# Designing a minibinder for a fatty acid-binding protein-like target

The target is a fatty acid-binding protein-like sequence from Pollicipes pollicipes.

Target sequence: MEQVAPMPQLGGTYALAASHNTNACMLALGIGLLTRLVARSAQPTIAVSVVGDHWRFDQAMAARSTVREFDLGVPHRFRRAVDGKEVRSVVTRQGAVLTERAVQNGRTTEIIREFADDQLRITMRISDTELRTLRGISAK

Starting binder: MKVIVVEPPPGRKFTKEEAERILRRAIAFFRALGDEEIARMLEEVLKEVREKEPPPEYEPLFWFLRGLLIMANLNN

In silico complex, binder last:
């Protein structure tokens, strides 16, 4: 594969961290809840594969999996493993950071994924509409 | 194996309303998977959050659940 690799350290298999530094939470909620959450969720993972601008996300969670492939900047559709509902998504890249805009039920979510050494850091931005709804609920 | 870390936007903590929303969606998620035991345990946490401000010690639970929901595409 010819390497025009603007994103070294991209790709790999990542698991959702659940066991780091949660002592206070375990004491407050009881040791069993967080342990059972991890055990029952089957330690969610994502395997990320990249060839040029073509990406593949292979997600596994609770004995279910979702695979999606997409080209950067090109909208794609996929179905949620848990209920089969459709999501429309577009992913763009800047350096080691992917920005995903995902739409379902008329709501837009922006998900930021940063590849950094041994971590895949995820941040979610709430749309302006959803943020206003949350503030309205807070007033009540 | 490498790890996923879910981070809040800088300077943000979970509000009561955000925690309630995360909990409701997580309950629905585990019920869709058929795990009624976890769903019932989370409902007890939800009742607590509705009655009083969640203690700061609950934040790791909320961040784990947010990550779970993002991976399940149930984050909106």
């Amino acid at each position: 594969m010819e390497q025009v690799a603007p994103m070294p350290q991209l790709g790999g298999t990542y698991a959702l961290a659940a066991s780091h530094n949660t002592n206070a939470c375990m004491l407050a909620l009881g040791i069993g809840l967080l342990t059972r959450l991890v055990a029952r969720s089957a330690q969610p993972t994502i395997a990320v594969s990249v060839v040029g601008d073509h990406w593949r996300f292979d997600q596994a969670m609770a004995a279910r999996s979702t695979v999606r492939e997409f080209d950067l900047g090109v909208p794609h559709r996929f179905r949620r493993a848990v209920d089969g509902k459709e999501v429309r998504s577009v992913v763009t890249r800047q350096g080691a950071v992917l920005t995903e805009r995902a739409v379902q039920n008329g709501r837009t979510t922006e998900i930021i994924r940063e590849f950094a050494d041994d971590q895949l850091r995820i941040t979610m931005r709430i749309s302006d509409t959803e943020l206003r709804t949350l503030r309205g609920i807070s007033a009540k | 194996m490498k790890v996923i870390v879910v981070e809040p936007p800088p300077g943000r903590k979970f509000t009561k309303e955000e925690a309630e929303r995360i909990l409701r969606r997580a309950i629905a998620f585990f019920r869709a998977l058929g795990d009624e035991e976890i769903a019932r345990m989370l409902e007890e946490v939800l009742k607590e959050v509705r009655e009083k401000e969640p203690p700061p010690e609950y934040e790791p639970l909320f961040w784990f659940l947010r990550g779970l929901l993002i991976m399940a595409n149930l984050n909106n």

Every structure and binding outcome here comes from prediction, not measurement.

## 1. V3T and E57L

The binder's V3 lies in its strand, touching target A17 and pairing through its backbone with target D118 and L120. E57, in its third helix, rests against target A24 and A28. When you put V3T and E57L into the binder, predicted affinity holds, so the starting sequence remains the working design. T3 keeps the backbone hydrogen bonds, as suits a strand-friendly, branched residue, while L57 finds no lasting partner.

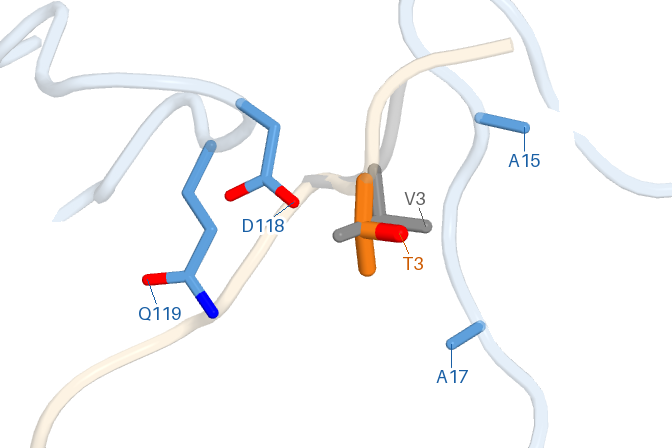
V3T near target A17 and D118, with the old side chain gray, the new one orange and target residues blue. Here and below, any dashes link polar atoms that lie close in one sampled model; the description keeps to bonds found in a majority of the models.

## 2. L74F

L74, in the binder's tail, lies against target R80 and V82. Judged against the working design, the L74F candidate has a firmer predicted hold, and the change is carried forward. F74 keeps the same partners. Its flat ring probably covers the arginine and valine better than leucine does.

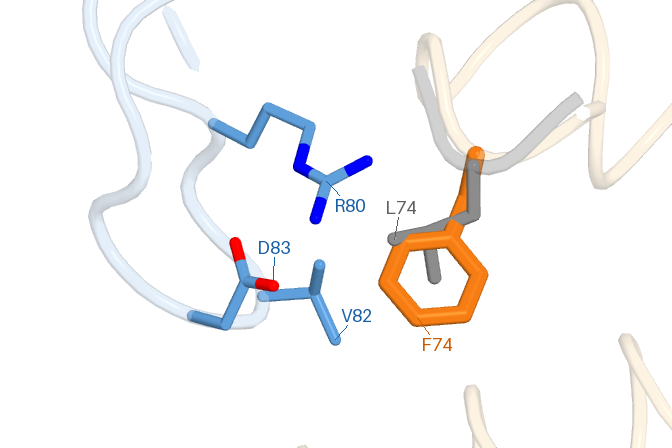
L74F beside target R80, V82 and D83.

## 3. F74L and N75D

In the binder's tail, F74 contacts target R80 and V82, while N75 hydrogen-bonds to target T109 and touches M124. At a glance, F74L with N75D seems to hurt predicted binding, and both are dropped. L74 retains only V82, and D75 loses the hydrogen bond. Removing the ring could explain the decline, so the cost of aspartate is unclear.

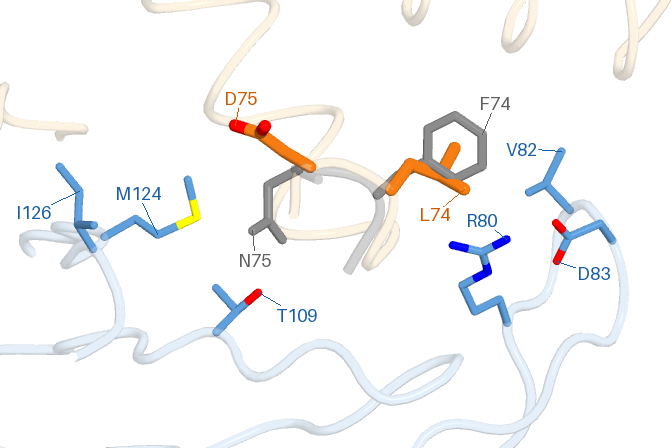
F74L and N75D with target R80, V82, T109 and M124.

## 4. R21E and A32D

Both positions are in the binder's first helix: R21 has no regular partner, and A32 grazes target R64 and V82. With R21E and A32D in the binder, predicted affinity falls, and neither is kept. E21 also stays out of contact, but D32 sits near target D83. Repulsion between these acids is a plausible cause, though the changes are not tested separately.

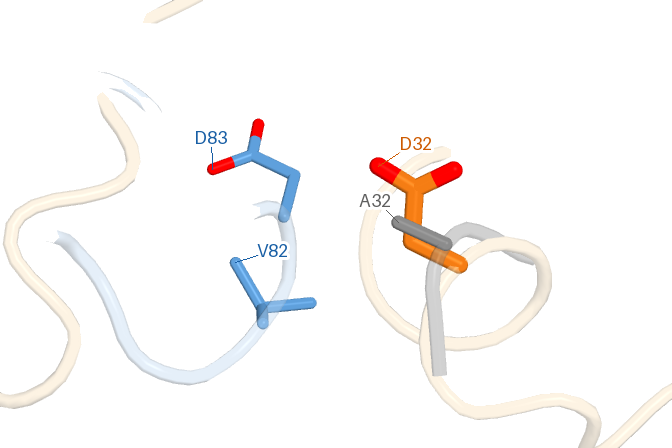
A32D beside target V82 and D83.

## 5. I22Q and F29R

In the binder's first helix, I22 has no persistent target contact, and F29 nestles against target M61 and V82. Compared with the working design, the I22Q and F29R candidate has a far looser predicted hold and is discarded. The model cannot place it reliably. Arginine may suit that nonpolar patch poorly, and glutamine might disturb the binder's own core.

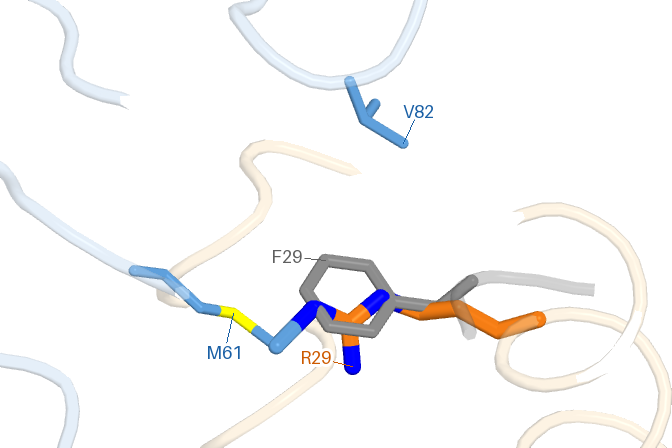
F29R with target M61 and V82.

## 6. F29Y and I38E

The binder's F29 contacts target M61 and V82, and I38, in the second helix, leans on target L37 and R40. A first look at F29Y with I38E shows a large loss in predicted binding, so both are dropped. Again no trustworthy arrangement emerges. Each change adds polarity at a largely hydrophobic contact, and either could be responsible.

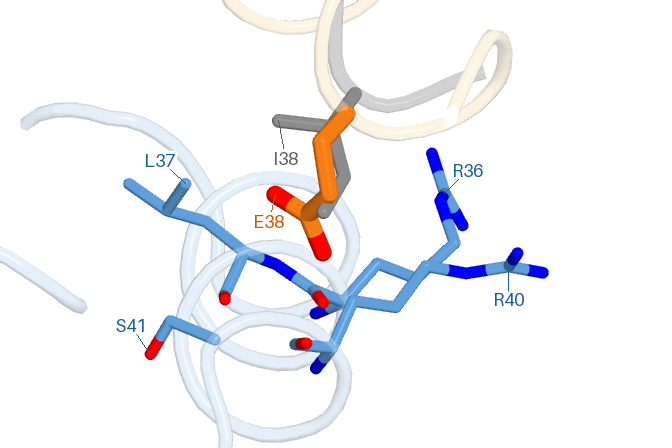
I38E, overlaid on the earlier design's pose, near target R36, L37 and R40.

## 7. V3T and R66Q

The binder's V3 touches target A17 and pairs with D118 and L120, while R66, in the third helix, meets target M124. When you put V3T and R66Q into the binder, predicted affinity rises sharply, and both join the working design. T3 preserves the strand pairing, Q66 still meets M124, and binder R21 now reaches target I126.

A shorter, neutral residue at 66 may suit a region bearing target arginines. V3T's earlier neutral showing also points toward R66Q, but neither change is isolated.

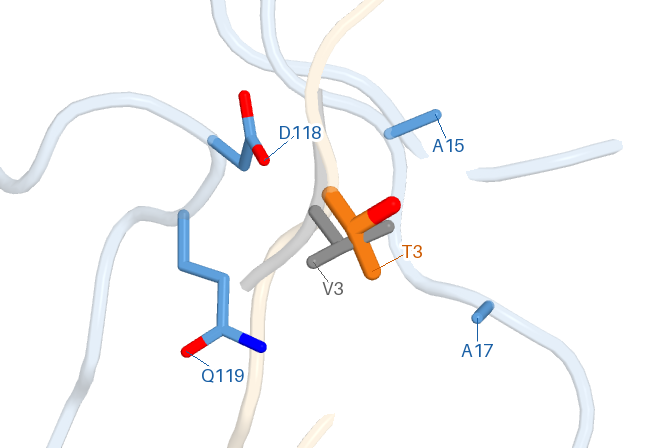
V3T near target A15, A17, D118 and Q119.

## 8. E57I and Q66V

Along the binder's third helix, E57 touches target A24 and Q66 touches target M124. Against the working design, the E57I and Q66V candidate's predicted hold is much looser, and it is set aside. I57 has no stable contact, and V66 hardly reaches M124. Valine may be too short, and both new residues branch close to the backbone, which helices tend to disfavor.

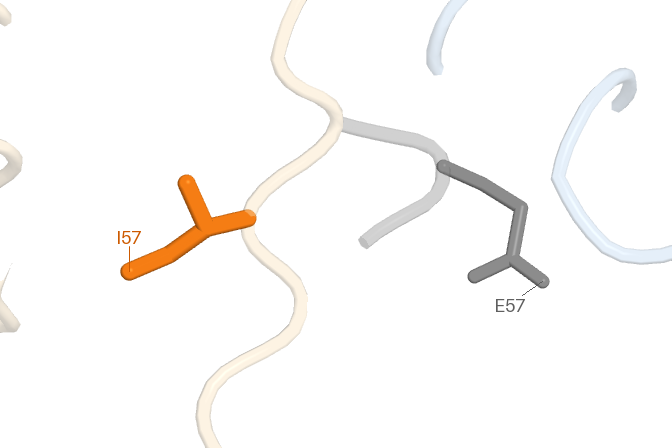
E57I, with the old binder overlaid on the new pose and no target residue near enough to draw.

## 9. M1F and N73W

The binder's M1 lies on target T13 and A15, and N73, in the tail, lies against target F78 and R80. In brief, M1F with N73W seems to hurt predicted binding badly, and neither is kept. F1 adds target T45, and W73 adds V87, E100, A102 and I111, but binder F29 loses target M61. The added bulk may shift the binder off its established contacts.

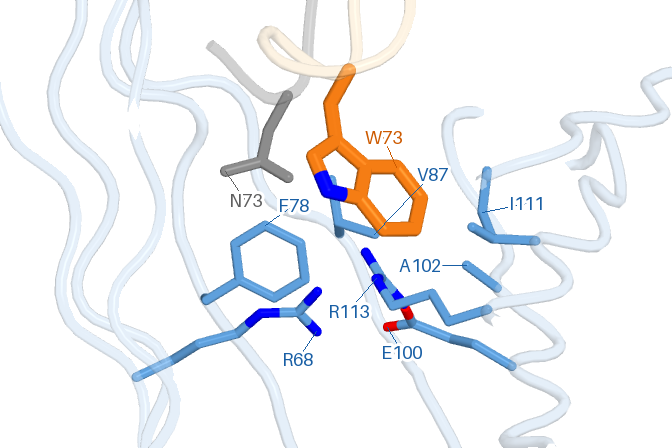
N73W among target F78, V87, E100, A102 and I111.

## 10. N73Q

This change lengthens the binder's N73, which touches target F78 and R80, by one carbon. With N73Q in the binder, predicted affinity falls, so asparagine stays. Q73 keeps both partners and gains a backbone hydrogen bond to R80, but binder N76 loses its bond to target A102. Together with the tryptophan candidate, this suggests limited room at 73.

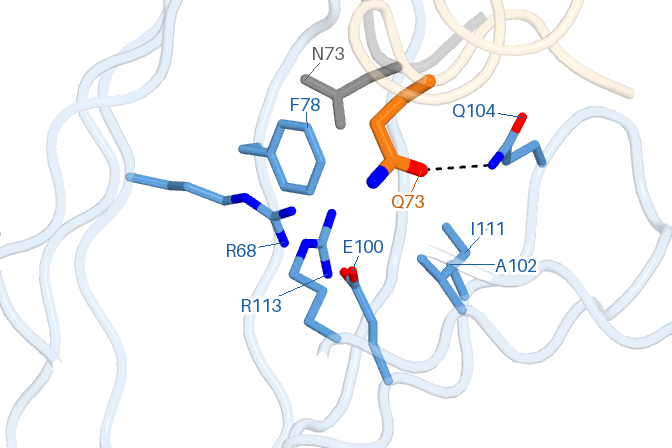
N73Q near target R68, F78, A102 and Q104.

## 11. I38V and M71F

The binder's I38 contacts target R36, L37 and R40. M71, late in the third helix, fits against target P44, T45 and I46, with a backbone hydrogen bond to Q59. Relative to the working design, the I38V and M71F candidate has a far weaker predicted hold and is dropped. V38 loses R40, while F71 adds packing against Q59 and M61. The shortened side chain may leave a gap, or the rigid ring may fit less well than flexible methionine.

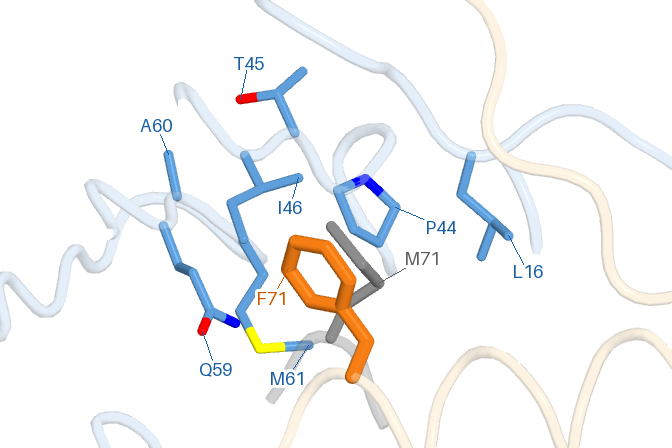
M71F among target P44, T45, I46, Q59 and M61.

## 12. F74A

The binder's F74 covers target R80 and V82. The short verdict on F74A is a large drop in predicted binding, so phenylalanine stays. A74 only brushes R80 and loses V82. The predicted order of phenylalanine, leucine, then alanine suggests that this patch rewards broad coverage.

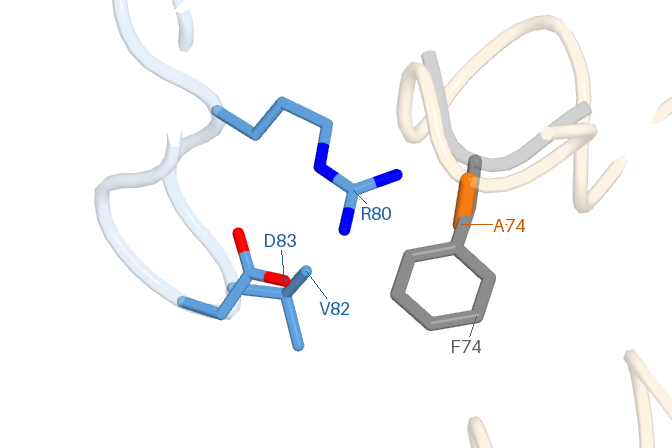
F74A beside target R80, V82 and D83.

## 13. R21V and N76Q

The binder's R21 touches target I126. Its terminal N76 hydrogen-bonds to target A102, R107 and T109 and rests on Q104. When you put R21V and N76Q into the binder, predicted affinity rises, and both are carried forward. V21 contacts I126, E130 and L134, while Q76 lies against Q104 and R107 without the former hydrogen bonds. Valine plausibly suits its partly nonpolar surroundings, but the gain belongs to the pair.

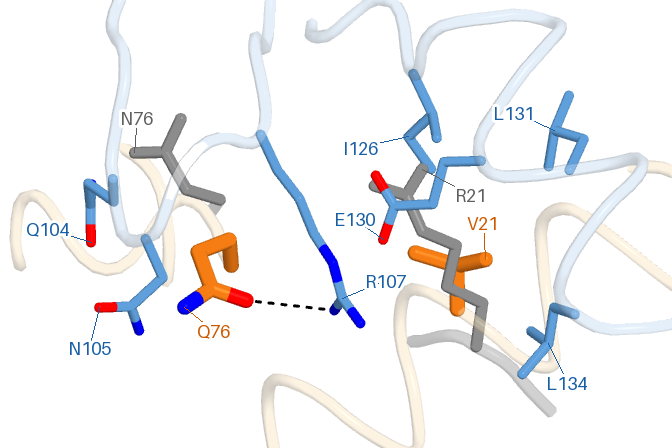
R21V and N76Q with target Q104, R107, I126, E130 and L134.

## 14. E17D

E17, in the binder's first helix, lies against target R135. Judged against the working design, the E17D candidate's predicted hold is neither firmer nor looser, and E17 stays. D17 forms a salt bridge with R135 and touches target L134. Competition from water may leave that ion pair with little net benefit.

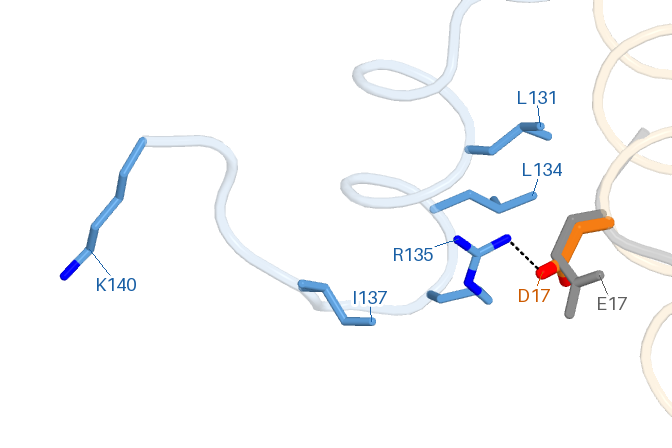
E17D near target L131, L134 and R135.

## 15. L42I and L61I

The binder's L42, in the second helix, touches target L33, and L61, in the third, touches target L29. At a glance, L42I with L61I seems to hurt predicted binding, and both leucines stay. I61 keeps its partner, but I42 loses steady contact. Hydrophobicity hardly changes, so shape or helix preference is the likelier explanation.

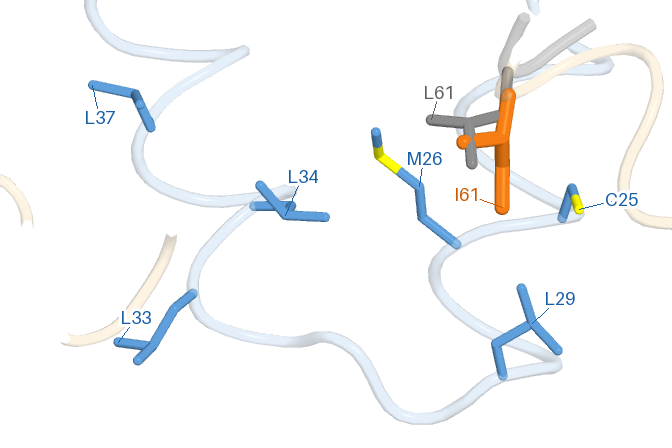
L61I near target C25, L29, L33 and L34.

## 16. V5E

V5, in the binder's strand, contacts target Q119 and R121 and pairs through its backbone with L120 and I122. With V5E in the binder, predicted affinity holds, and the working design is unchanged. E5 preserves these contacts without forming a salt bridge to R121. Backbone pairing probably matters more here than the side chain.

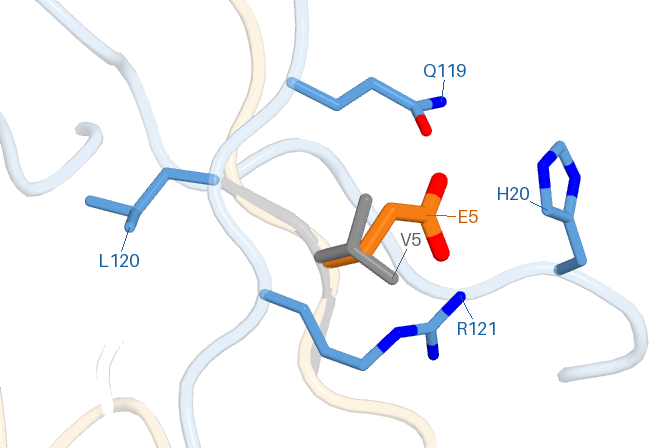
V5E beside target Q119, L120 and R121.

## 17. P9M

P9, in the loop after the binder's strand, rests on target T123. Compared with the working design, the P9M candidate has a looser predicted hold and is dropped. M9 scarcely meets T123, and binder V6 loses target L16 and I122. Proline's rigidity may help position this stretch of chain.

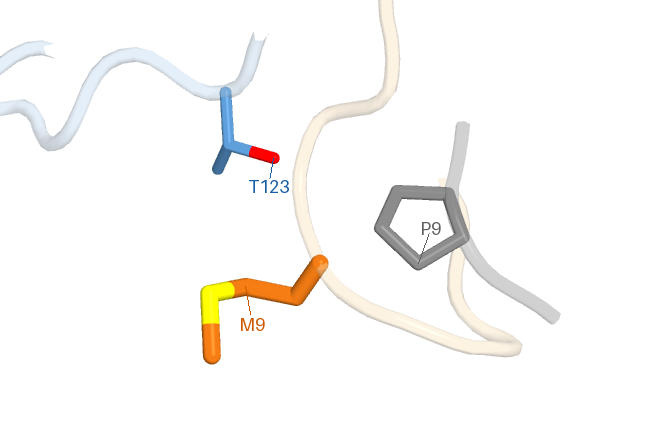
P9M near target T123, with the old binder overlaid on the new pose.

## 18. A72D

A72, at the end of the binder's third helix, lightly touches target M61 and R80. On a quick reading, A72D seems to hurt predicted binding, so alanine stays. D72 contacts R80 and hydrogen-bonds to the backbone of target A81 and V82. These gains do not explain the decline, though stripping water from a charged group may cost more than they repay.

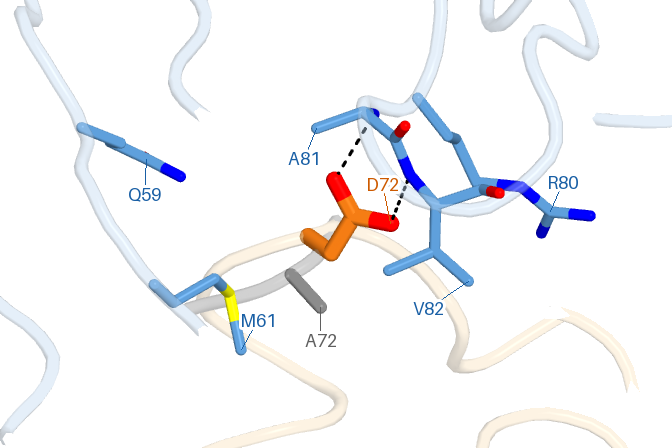
A72D among target M61, R80, A81 and V82.

## 19. I38M and F64I

The binder's I38 contacts target R36, L37 and R40, and F64, in the third helix, spans target L16, L37 and V38. When you put I38M and F64I into the binder, predicted affinity falls steeply, and neither is kept. M38 trades R40 for target L33, while I64 retains only L37. Losing the ring may leave a hydrophobic gap, although the change at 38 could also contribute.

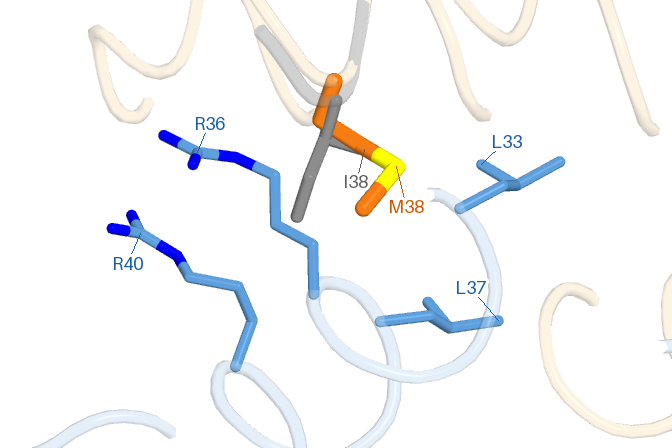
I38M near target L33, R36, L37 and R40.

## What this target wants from a binder

The best design carries V3T, R21V, R66Q, L74F and N76Q. Its modelled interface is confident, and its predicted binding is far stronger than the start's.

Final binder: MKTIVVEPPPGRKFTKEEAEVILRRAIAFFRALGDEEIARMLEEVLKEVREKEPPPEYEPLFWFLQGLLIMANFNQ

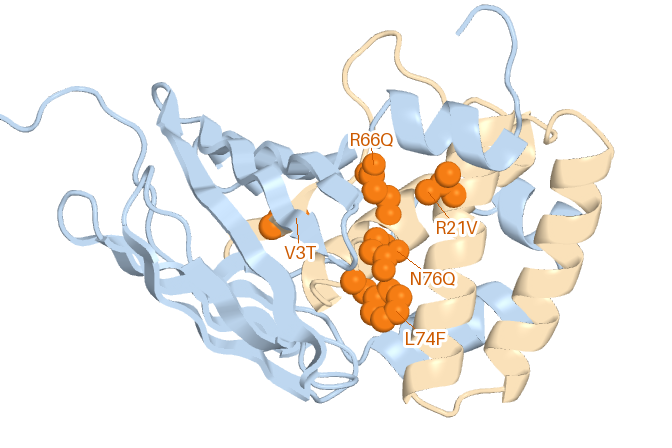
The final complex, with the target pale blue, the binder pale orange and side chains that differ from the start as orange spheres.

The predictions favor a binder strand, residues 2 to 5, paired with the target backbone around T13 to A15 and D118 to I122. Positions 3 and 5 tolerate polar side chains, and proline is preferred to methionine at 9.

They also favor well-fitted hydrophobic residues in the binder's helices: F29 against target M61 and V82, I38 and F64 around target L37, L42 and L61 against target L33 and L29, and M71 by target P44 to I46. This evidence comes from paired changes, as does the support for neutral Q66 by target M124 and V21 by target I126 and L134.

The clearest single-position preferences are a broad aromatic ring at binder 74, over target R80 and V82, and compact, uncharged residues at 72 and 73. The predictions argue against an acid at 72, and less certainly against one at 32, added polarity at 29 or 38, and new branching near the backbone at helical contacts. Extra contacts alone do not ensure better predicted binding.